# Nanobody designs against a Chloroflexota cupin protein

The target is a cupin domain-containing protein from a Chloroflexota bacterium: MNEGPRRSSWNDLKTESLLGGTVKRRYVYGKNAMVAQIWLTKGAEVAEHVHEAEQITQVFTGALRLIFRTTGQTHDVRACEVIVIPPNVPHAAVALEDTYESDTFSPRRDDWINGTDAYLRTPKR

The starting nanobody, numbered sequentially like the target, is: QVQLQESGGGLVQAGGSLRVSCAASGRTSSSLSIAWFRQAPGKEREFLAAMLSNGSTFYGDSVRGRFTISRDYAKNSVDLQLDGLRPEDTAVYYCAAERGGAISLDGDYILYWGQGTQVTVSS

A model of the two together, with the target as the first chain:
Amino acid sequence: MNEGPRRSSWNDLKTESLLGGTVKRRYVYGKNAMVAQIWLTKGAEVAEHVHEAEQITQVFTGALRLIFRTTGQTHDVRACEVIVIPPNVPHAAVALEDTYESDTFSPRRDDWINGTDAYLRTPKR
Amino acid sequence: QVQLQESGGGLVQAGGSLRVSCAASGRTSSSLSIAWFRQAPGKEREFLAAMLSNGSTFYGDSVRGRFTISRDYAKNSVDLQLDGLRPEDTAVYYCAAERGGAISLDGDYILYWGQGTQVTVSS
């Protein structure tokens, strides 16, 4: 639907509980971009995955460890810090503390919108 | 629902080549991201390569330079070309898929799988 501006309140958006309740998120998206608010409990793990969307992660409280096995690098992103993850770069994440952070994506995450993001919905066996 | 079928496995001598193919059916309006894995007896499943719905490709470290993932538009498949094969490449090769532009490199988190195709490399 090619409509004009759409205003929303975060308070009106559904908060999804993922990975056995260790990760919660809510998000808003347009045609080309998505912004998410994300809460992770200490020790929460997001399995290594890859997506086309460029990701900008900013941490408001806590600390998030990002793991980039293609380069062997690890980046700890703490409160008031931000990281840019380029398109098509595999990464995993671990919450070092209870963490509140925001992810911005371009293009938007259609797997989130369509509910096909199985790696976030199925606990590790 | 998405159904995946592998083909192209077989027996080949060391140093040889094979091409394995992954055909998808029951596709929805979303594009698929396809990954190839393998599993030898008694070993953990190993990620080999992936092609995202936008065409971007990624390779596991152990196979970089030897295996090539590509789309075959005539067969409407995602293929993995296996070059420089060694006896340790003997395994069942599986394709896996997710709808959309993301896929996990950890197979425990992937929903759609093919039945596998056997590749056997003799010395």

All structures and binding outcomes here are computer predictions, not measurements.

## The CDR3 and CDR2 contact surface

What does Ser104Ile in CDR3 do to the starting design, the first reference? Predicted binding is sharply reduced. The binder's serine donates a hydrogen bond to the backbone of target Glu48 and rests against target Tyr119. Isoleucine is bulkier and has no hydroxyl, which may explain the loss, but the model cannot place this design with confidence, so its contacts are unknown.

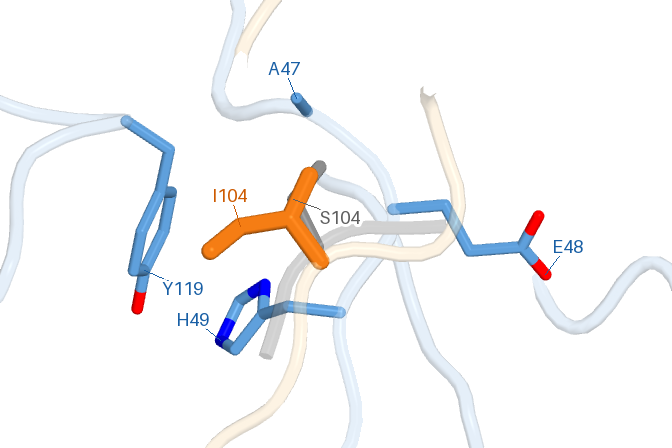
Ser104Ile near target Glu48, His49 and Tyr119, with the old side chain gray, the new one orange and target residues blue. Here and below, any dashes link polar atoms that lie close in one sampled model; some don't hold up in repeat predictions, and the text doesn't count them.

What happens with Phe58Val in CDR2 and Ala102Tyr in CDR3 together? The design is a far better predicted binder and becomes the reference. Valine keeps phenylalanine's contacts with target Val50, Asn88 and Pro90. Where alanine reaches only target His51, tyrosine also meets Asp111, Thr116, Asp117 and Tyr119, and hydrogen bonds to the backbone of Thr116 and Ala118. Binder Asp108 also gains a salt bridge to target Lys124 and a backbone bond to Arg125. A ring with a polar tip plausibly suits the site at 102, though neither edit is tested alone.

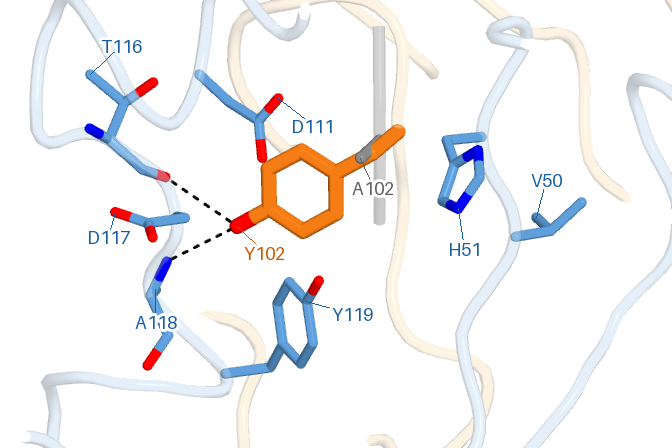
Ala102Tyr among target His51, Asp111, Thr116, Asp117, Ala118 and Tyr119.

## CDR1 and the later part of CDR3

How does Thr28Asp in CDR1 fare? It comes out behind in the prediction and is dropped. Neither threonine nor the negatively charged aspartate makes lasting contact with the target, so the contacts do not explain the result.

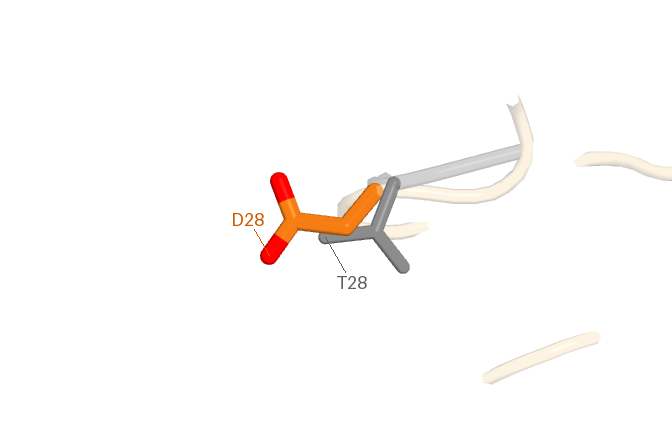
Thr28Asp, with no target residue near enough to be drawn.

What about Gly107Ala in CDR3? Predicted binding is improved, and this design is the new reference. Glycine only grazes target Arg125, and alanine has no stable partner. Elsewhere, binder Arg99 gains a backbone hydrogen bond to target Thr116, while binder Asp106 trades a salt bridge with target Lys124 for contact with Ala47. Alanine restricts the backbone more than glycine does, so it may act by settling the loop's shape.

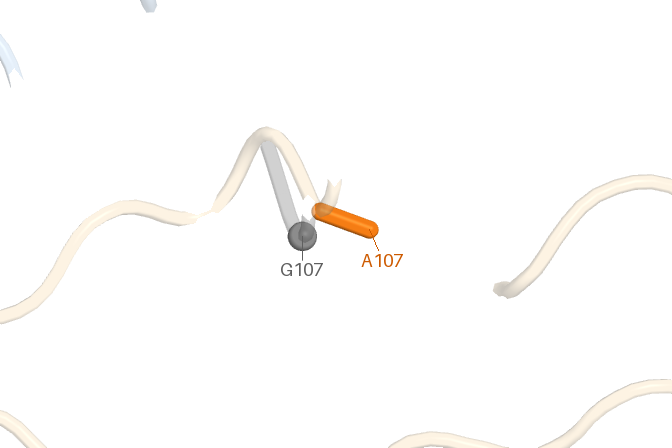
Gly107Ala, shown without target residues because none lies close enough.

## Along the target from Glu48 to Glu52

How do Ser56His in CDR2 and Leu105Phe in CDR3 compare with the reference? The pair is predicted to weaken binding greatly and is not kept. Histidine touches target Asn88 but lacks serine's hydrogen bond to it. Phenylalanine keeps leucine's backbone bond to target Glu48 and its packing with Glu48, Val50 and Pro90, but loses His49. Binder Arg99 and Tyr102 also lose their hydrogen bonds to target Thr116. Either edit could be responsible.

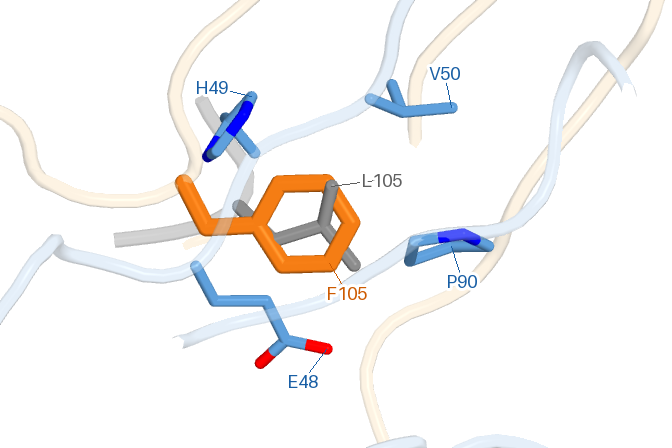
Leu105Phe beside target Glu48, His49, Val50 and Pro90.

And if Leu105Phe is paired with Glu98Asp, also in CDR3? This design is a much poorer predicted binder, so the reference stands. Glutamate brushes target Thr116 and Ala118, and the shorter aspartate only Thr116. Phenylalanine again misses target His49, and the hydrogen bonds from binder Ser104 to target Glu48 and from binder Arg99 to target Thr116 disappear. The two designs suggest that a rigid ring fits here less well than leucine, although neither isolates it.

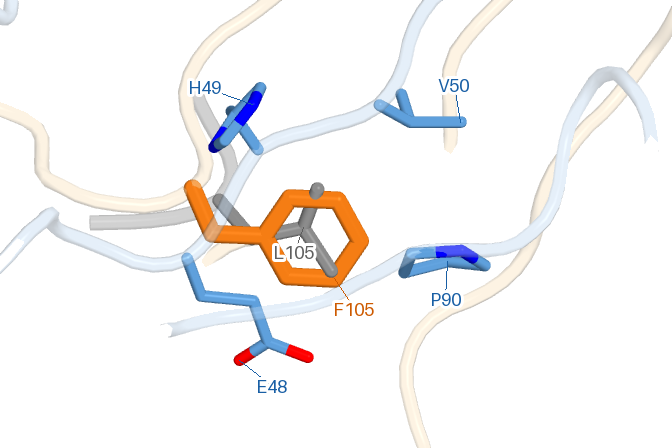
Leu105Phe with target Glu48, His49, Val50 and Pro90 around it.

What is the effect of Ser53His in CDR2? Predicted binding is reduced, and the edit is set aside. Serine hydrogen bonds to target Glu52, which histidine hardly reaches. Binder Asn54 loses its backbone bond to the same glutamate, and binder Leu52 loses contact with target Val50. The larger ring probably displaces this part of the loop.

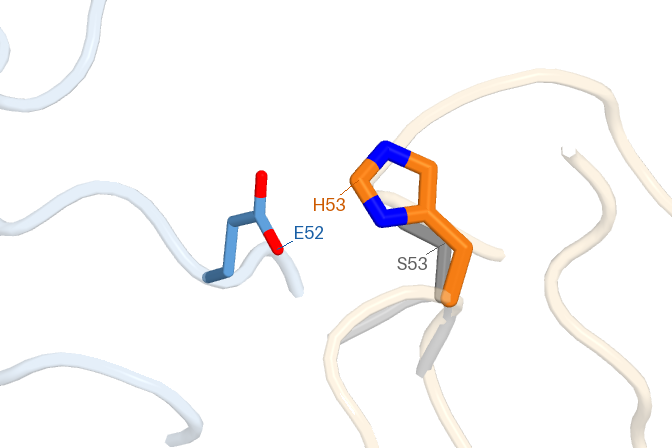
Ser53His next to target Glu52.

## CDR3 and the target's C-terminal stretch

Where do Arg99Lys and Leu111Thr, both in CDR3, leave the design? It comes out ahead in the prediction and takes over as the reference. Lysine preserves arginine's positive charge, its contact with target Thr116 and its backbone bond there. Leucine lies against target Ala118 and Thr122, whereas threonine only skims Ala118. Binder Tyr109 gains contact with target Pro123. These small shifts do not clearly explain the gain or show which edit supplies it.

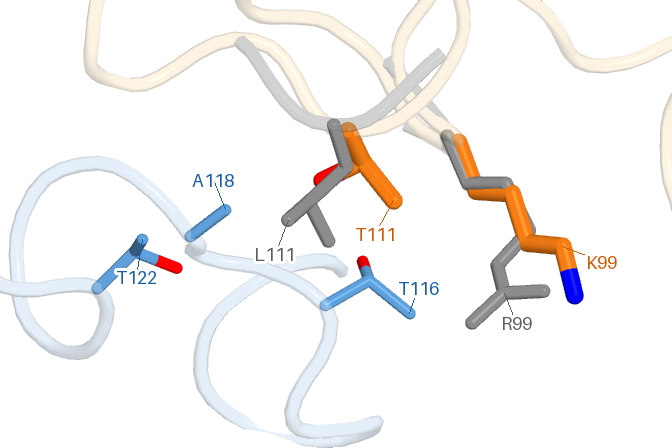
Arg99Lys and Leu111Thr near target Thr116, Ala118 and Thr122.

What follows from Ile103Trp and Asp108Gln in CDR3? Predicted binding is drastically reduced, and neither edit is retained. In the reference, Ile103 pairs backbone to backbone with target Val50, while Asp108 has only faint contact with target Pro123 and Arg125. The new design has no reliable modelled pose. A bulky tryptophan might disturb the backbone pairing, but the lost charge at 108 could also matter.

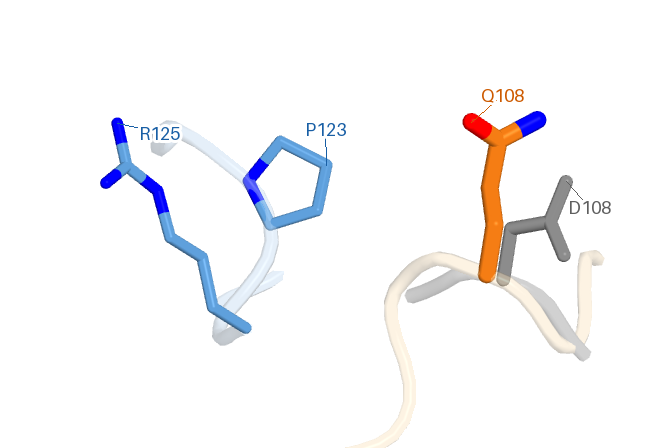
Asp108Gln near target Pro123 and Arg125.

How does the prediction respond to Tyr102Asp in CDR3? The design falls far behind, and tyrosine stays. Aspartate still touches target His51, Asp111 and Tyr119 and forms a salt bridge with Arg109. However, it gives up tyrosine's contacts with target Thr116 and Asp117 and both hydrogen bonds to the target backbone, and it puts a negative charge beside Asp111. The salt bridge apparently cannot make up for the lost reach and the likely repulsion.

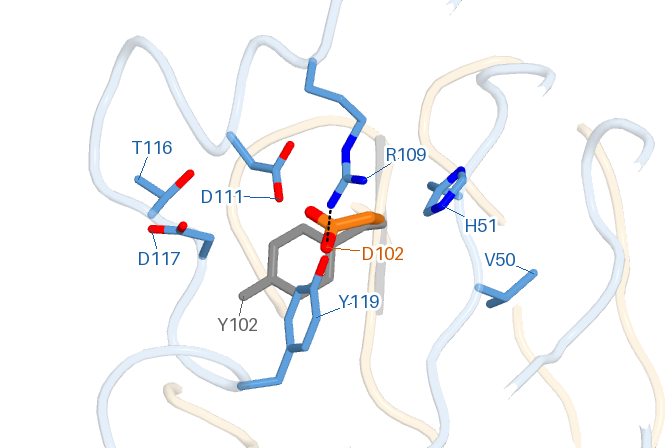
Tyr102Asp among target His51, Arg109, Asp111, Thr116 and Tyr119.

## Backbone pairing and the neighboring side chains

What do Ser56Gly in CDR2 and Ser104Glu in CDR3 do together? They make a far poorer predicted binder and are discarded. Glycine cannot keep serine's hydrogen bond to target Asn88. Glutamate leans on target Tyr119 but, like isoleucine, has no hydroxyl to donate to the backbone of target Glu48. Binder Lys99 also loses its bond to target Thr116. Both serines may matter, though their shares cannot be separated.

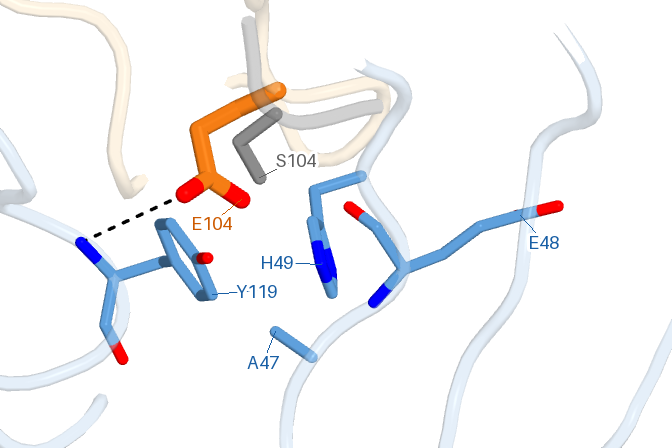
Ser104Glu beside target Ala47, Glu48, His49 and Tyr119.

What is the result of Ser56Glu in CDR2 with Gly101Ser in CDR3? The edits are predicted to weaken binding considerably, leaving the reference in place. Glutamate contacts target Asn88 without serine's hydrogen bond. Ser101 keeps glycine's backbone bond to target Glu52, presses against that residue and adds hydrogen bonds to target Asp110. Meanwhile, binder Val58, Tyr102 and Tyr109 lose contact with target Val50, Thr116 and Pro123, respectively. New hydrogen bonds may count for little when the surrounding fit loosens.

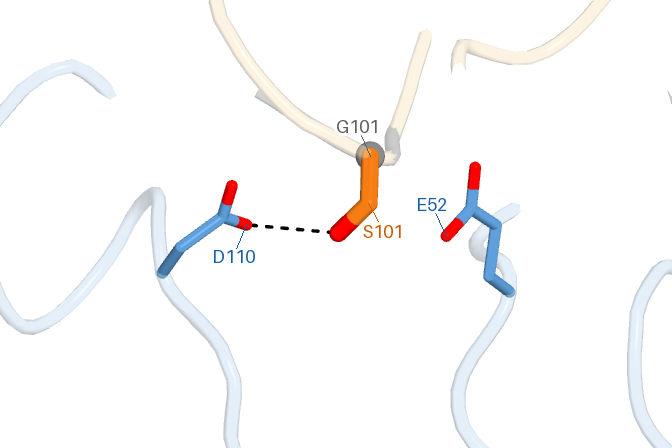
Gly101Ser with target Glu52 and Asp110.

How does Gly101Asn in CDR3 do alone? It is a poorer predicted binder and goes no further. Asparagine retains the backbone bond to target Glu52 and adds packing against it. Binder Ser53 loses its hydrogen bond to that glutamate, binder Asn54 swaps its backbone bond there for a side-chain one, and binder Leu52 leaves target Val50. A side chain at 101 seems to disturb CDR2's hold on the target.

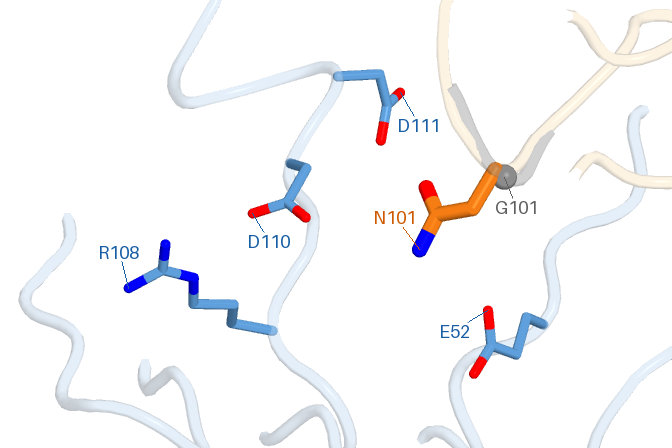
Gly101Asn near target Glu52, Arg108, Asp110 and Asp111.

What comes of Ile103Ser and Thr111Arg in CDR3? Predicted binding is greatly reduced, and both edits are dropped. In the reference, Ile103 bonds through its backbone to target Val50, and Thr111 has slight contact with target Ala118. The model finds no trustworthy arrangement for the new design. Isoleucine's branched shape may support the pairing better than serine or tryptophan does, but the long, charged arginine is another possible cause.

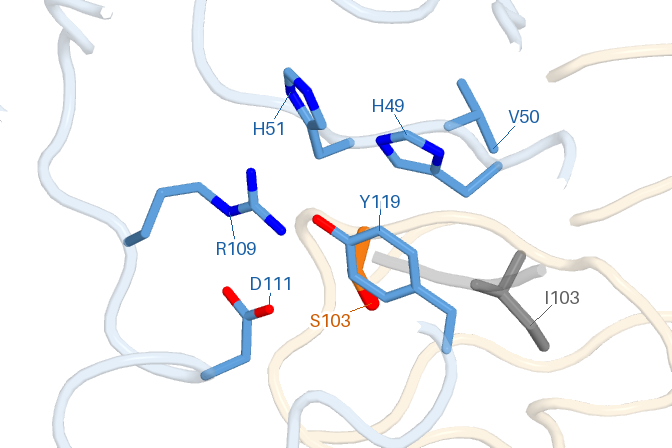
Ile103Ser overlaid on the reference's pose, near target His49, Val50, His51 and Tyr119.

How does Gly101Ser fare alongside Thr111Leu, both in CDR3? The design comes out behind in the prediction and is not adopted. Serine again keeps the backbone bond to target Glu52 and adds bonds to Asp110, while leucine restores firmer contact with target Ala118. As with asparagine at 101, binder Ser53 loses its bond to target Glu52, and binder Asn54 switches to a side-chain bond. This fits a preference for glycine, though undoing Leu111Thr may contribute.

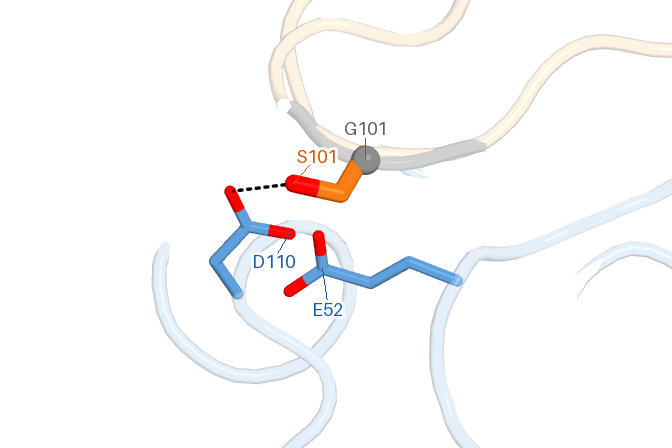
Gly101Ser beside target Glu52 and Asp110.

## What the target asks of a binder

The best design carries Phe58Val, Arg99Lys, Ala102Tyr, Gly107Ala and Leu111Thr. It is a far better predicted binder than the starting nanobody, and its interface is modelled with confidence.

Its sequence is: QVQLQESGGGLVQAGGSLRVSCAASGRTSSSLSIAWFRQAPGKEREFLAAMLSNGSTVYGDSVRGRFTISRDYAKNSVDLQLDGLRPEDTAVYYCAAEKGGYISLDADYITYWGQGTQVTVSS

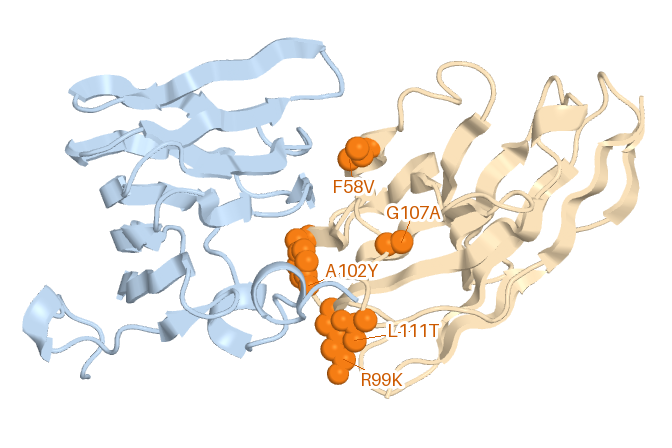
The final complex, with the target pale blue, the binder pale orange and side chains that differ from the start as orange spheres.

The predictions favor a CDR3 whose backbone at 101, 103 and 105 pairs with target Glu52, Val50 and Glu48. Along this run, they prefer glycine at 101, a tyrosine at 102 that spans target His51 to Tyr119, and a small hydroxyl at 104. Isoleucine at 103 and leucine at 105 also appear preferred, though they are changed only in paired edits. Alanine at 107 seems to help indirectly, and Lys99 and Thr111 are supported only together.

In CDR2, the predictions favor serine at 53 for target Glu52 and, less certainly, serine at 56 for target Asn88. Valine at 58 is enough to cover target Val50 and Pro90.

They argue against a side chain at 101, an acid at 102 beside target Asp111, larger residues in place of these serines, and aspartate at 28. An added salt bridge or hydrogen bond is no assurance of better predicted binding when existing contacts are lost.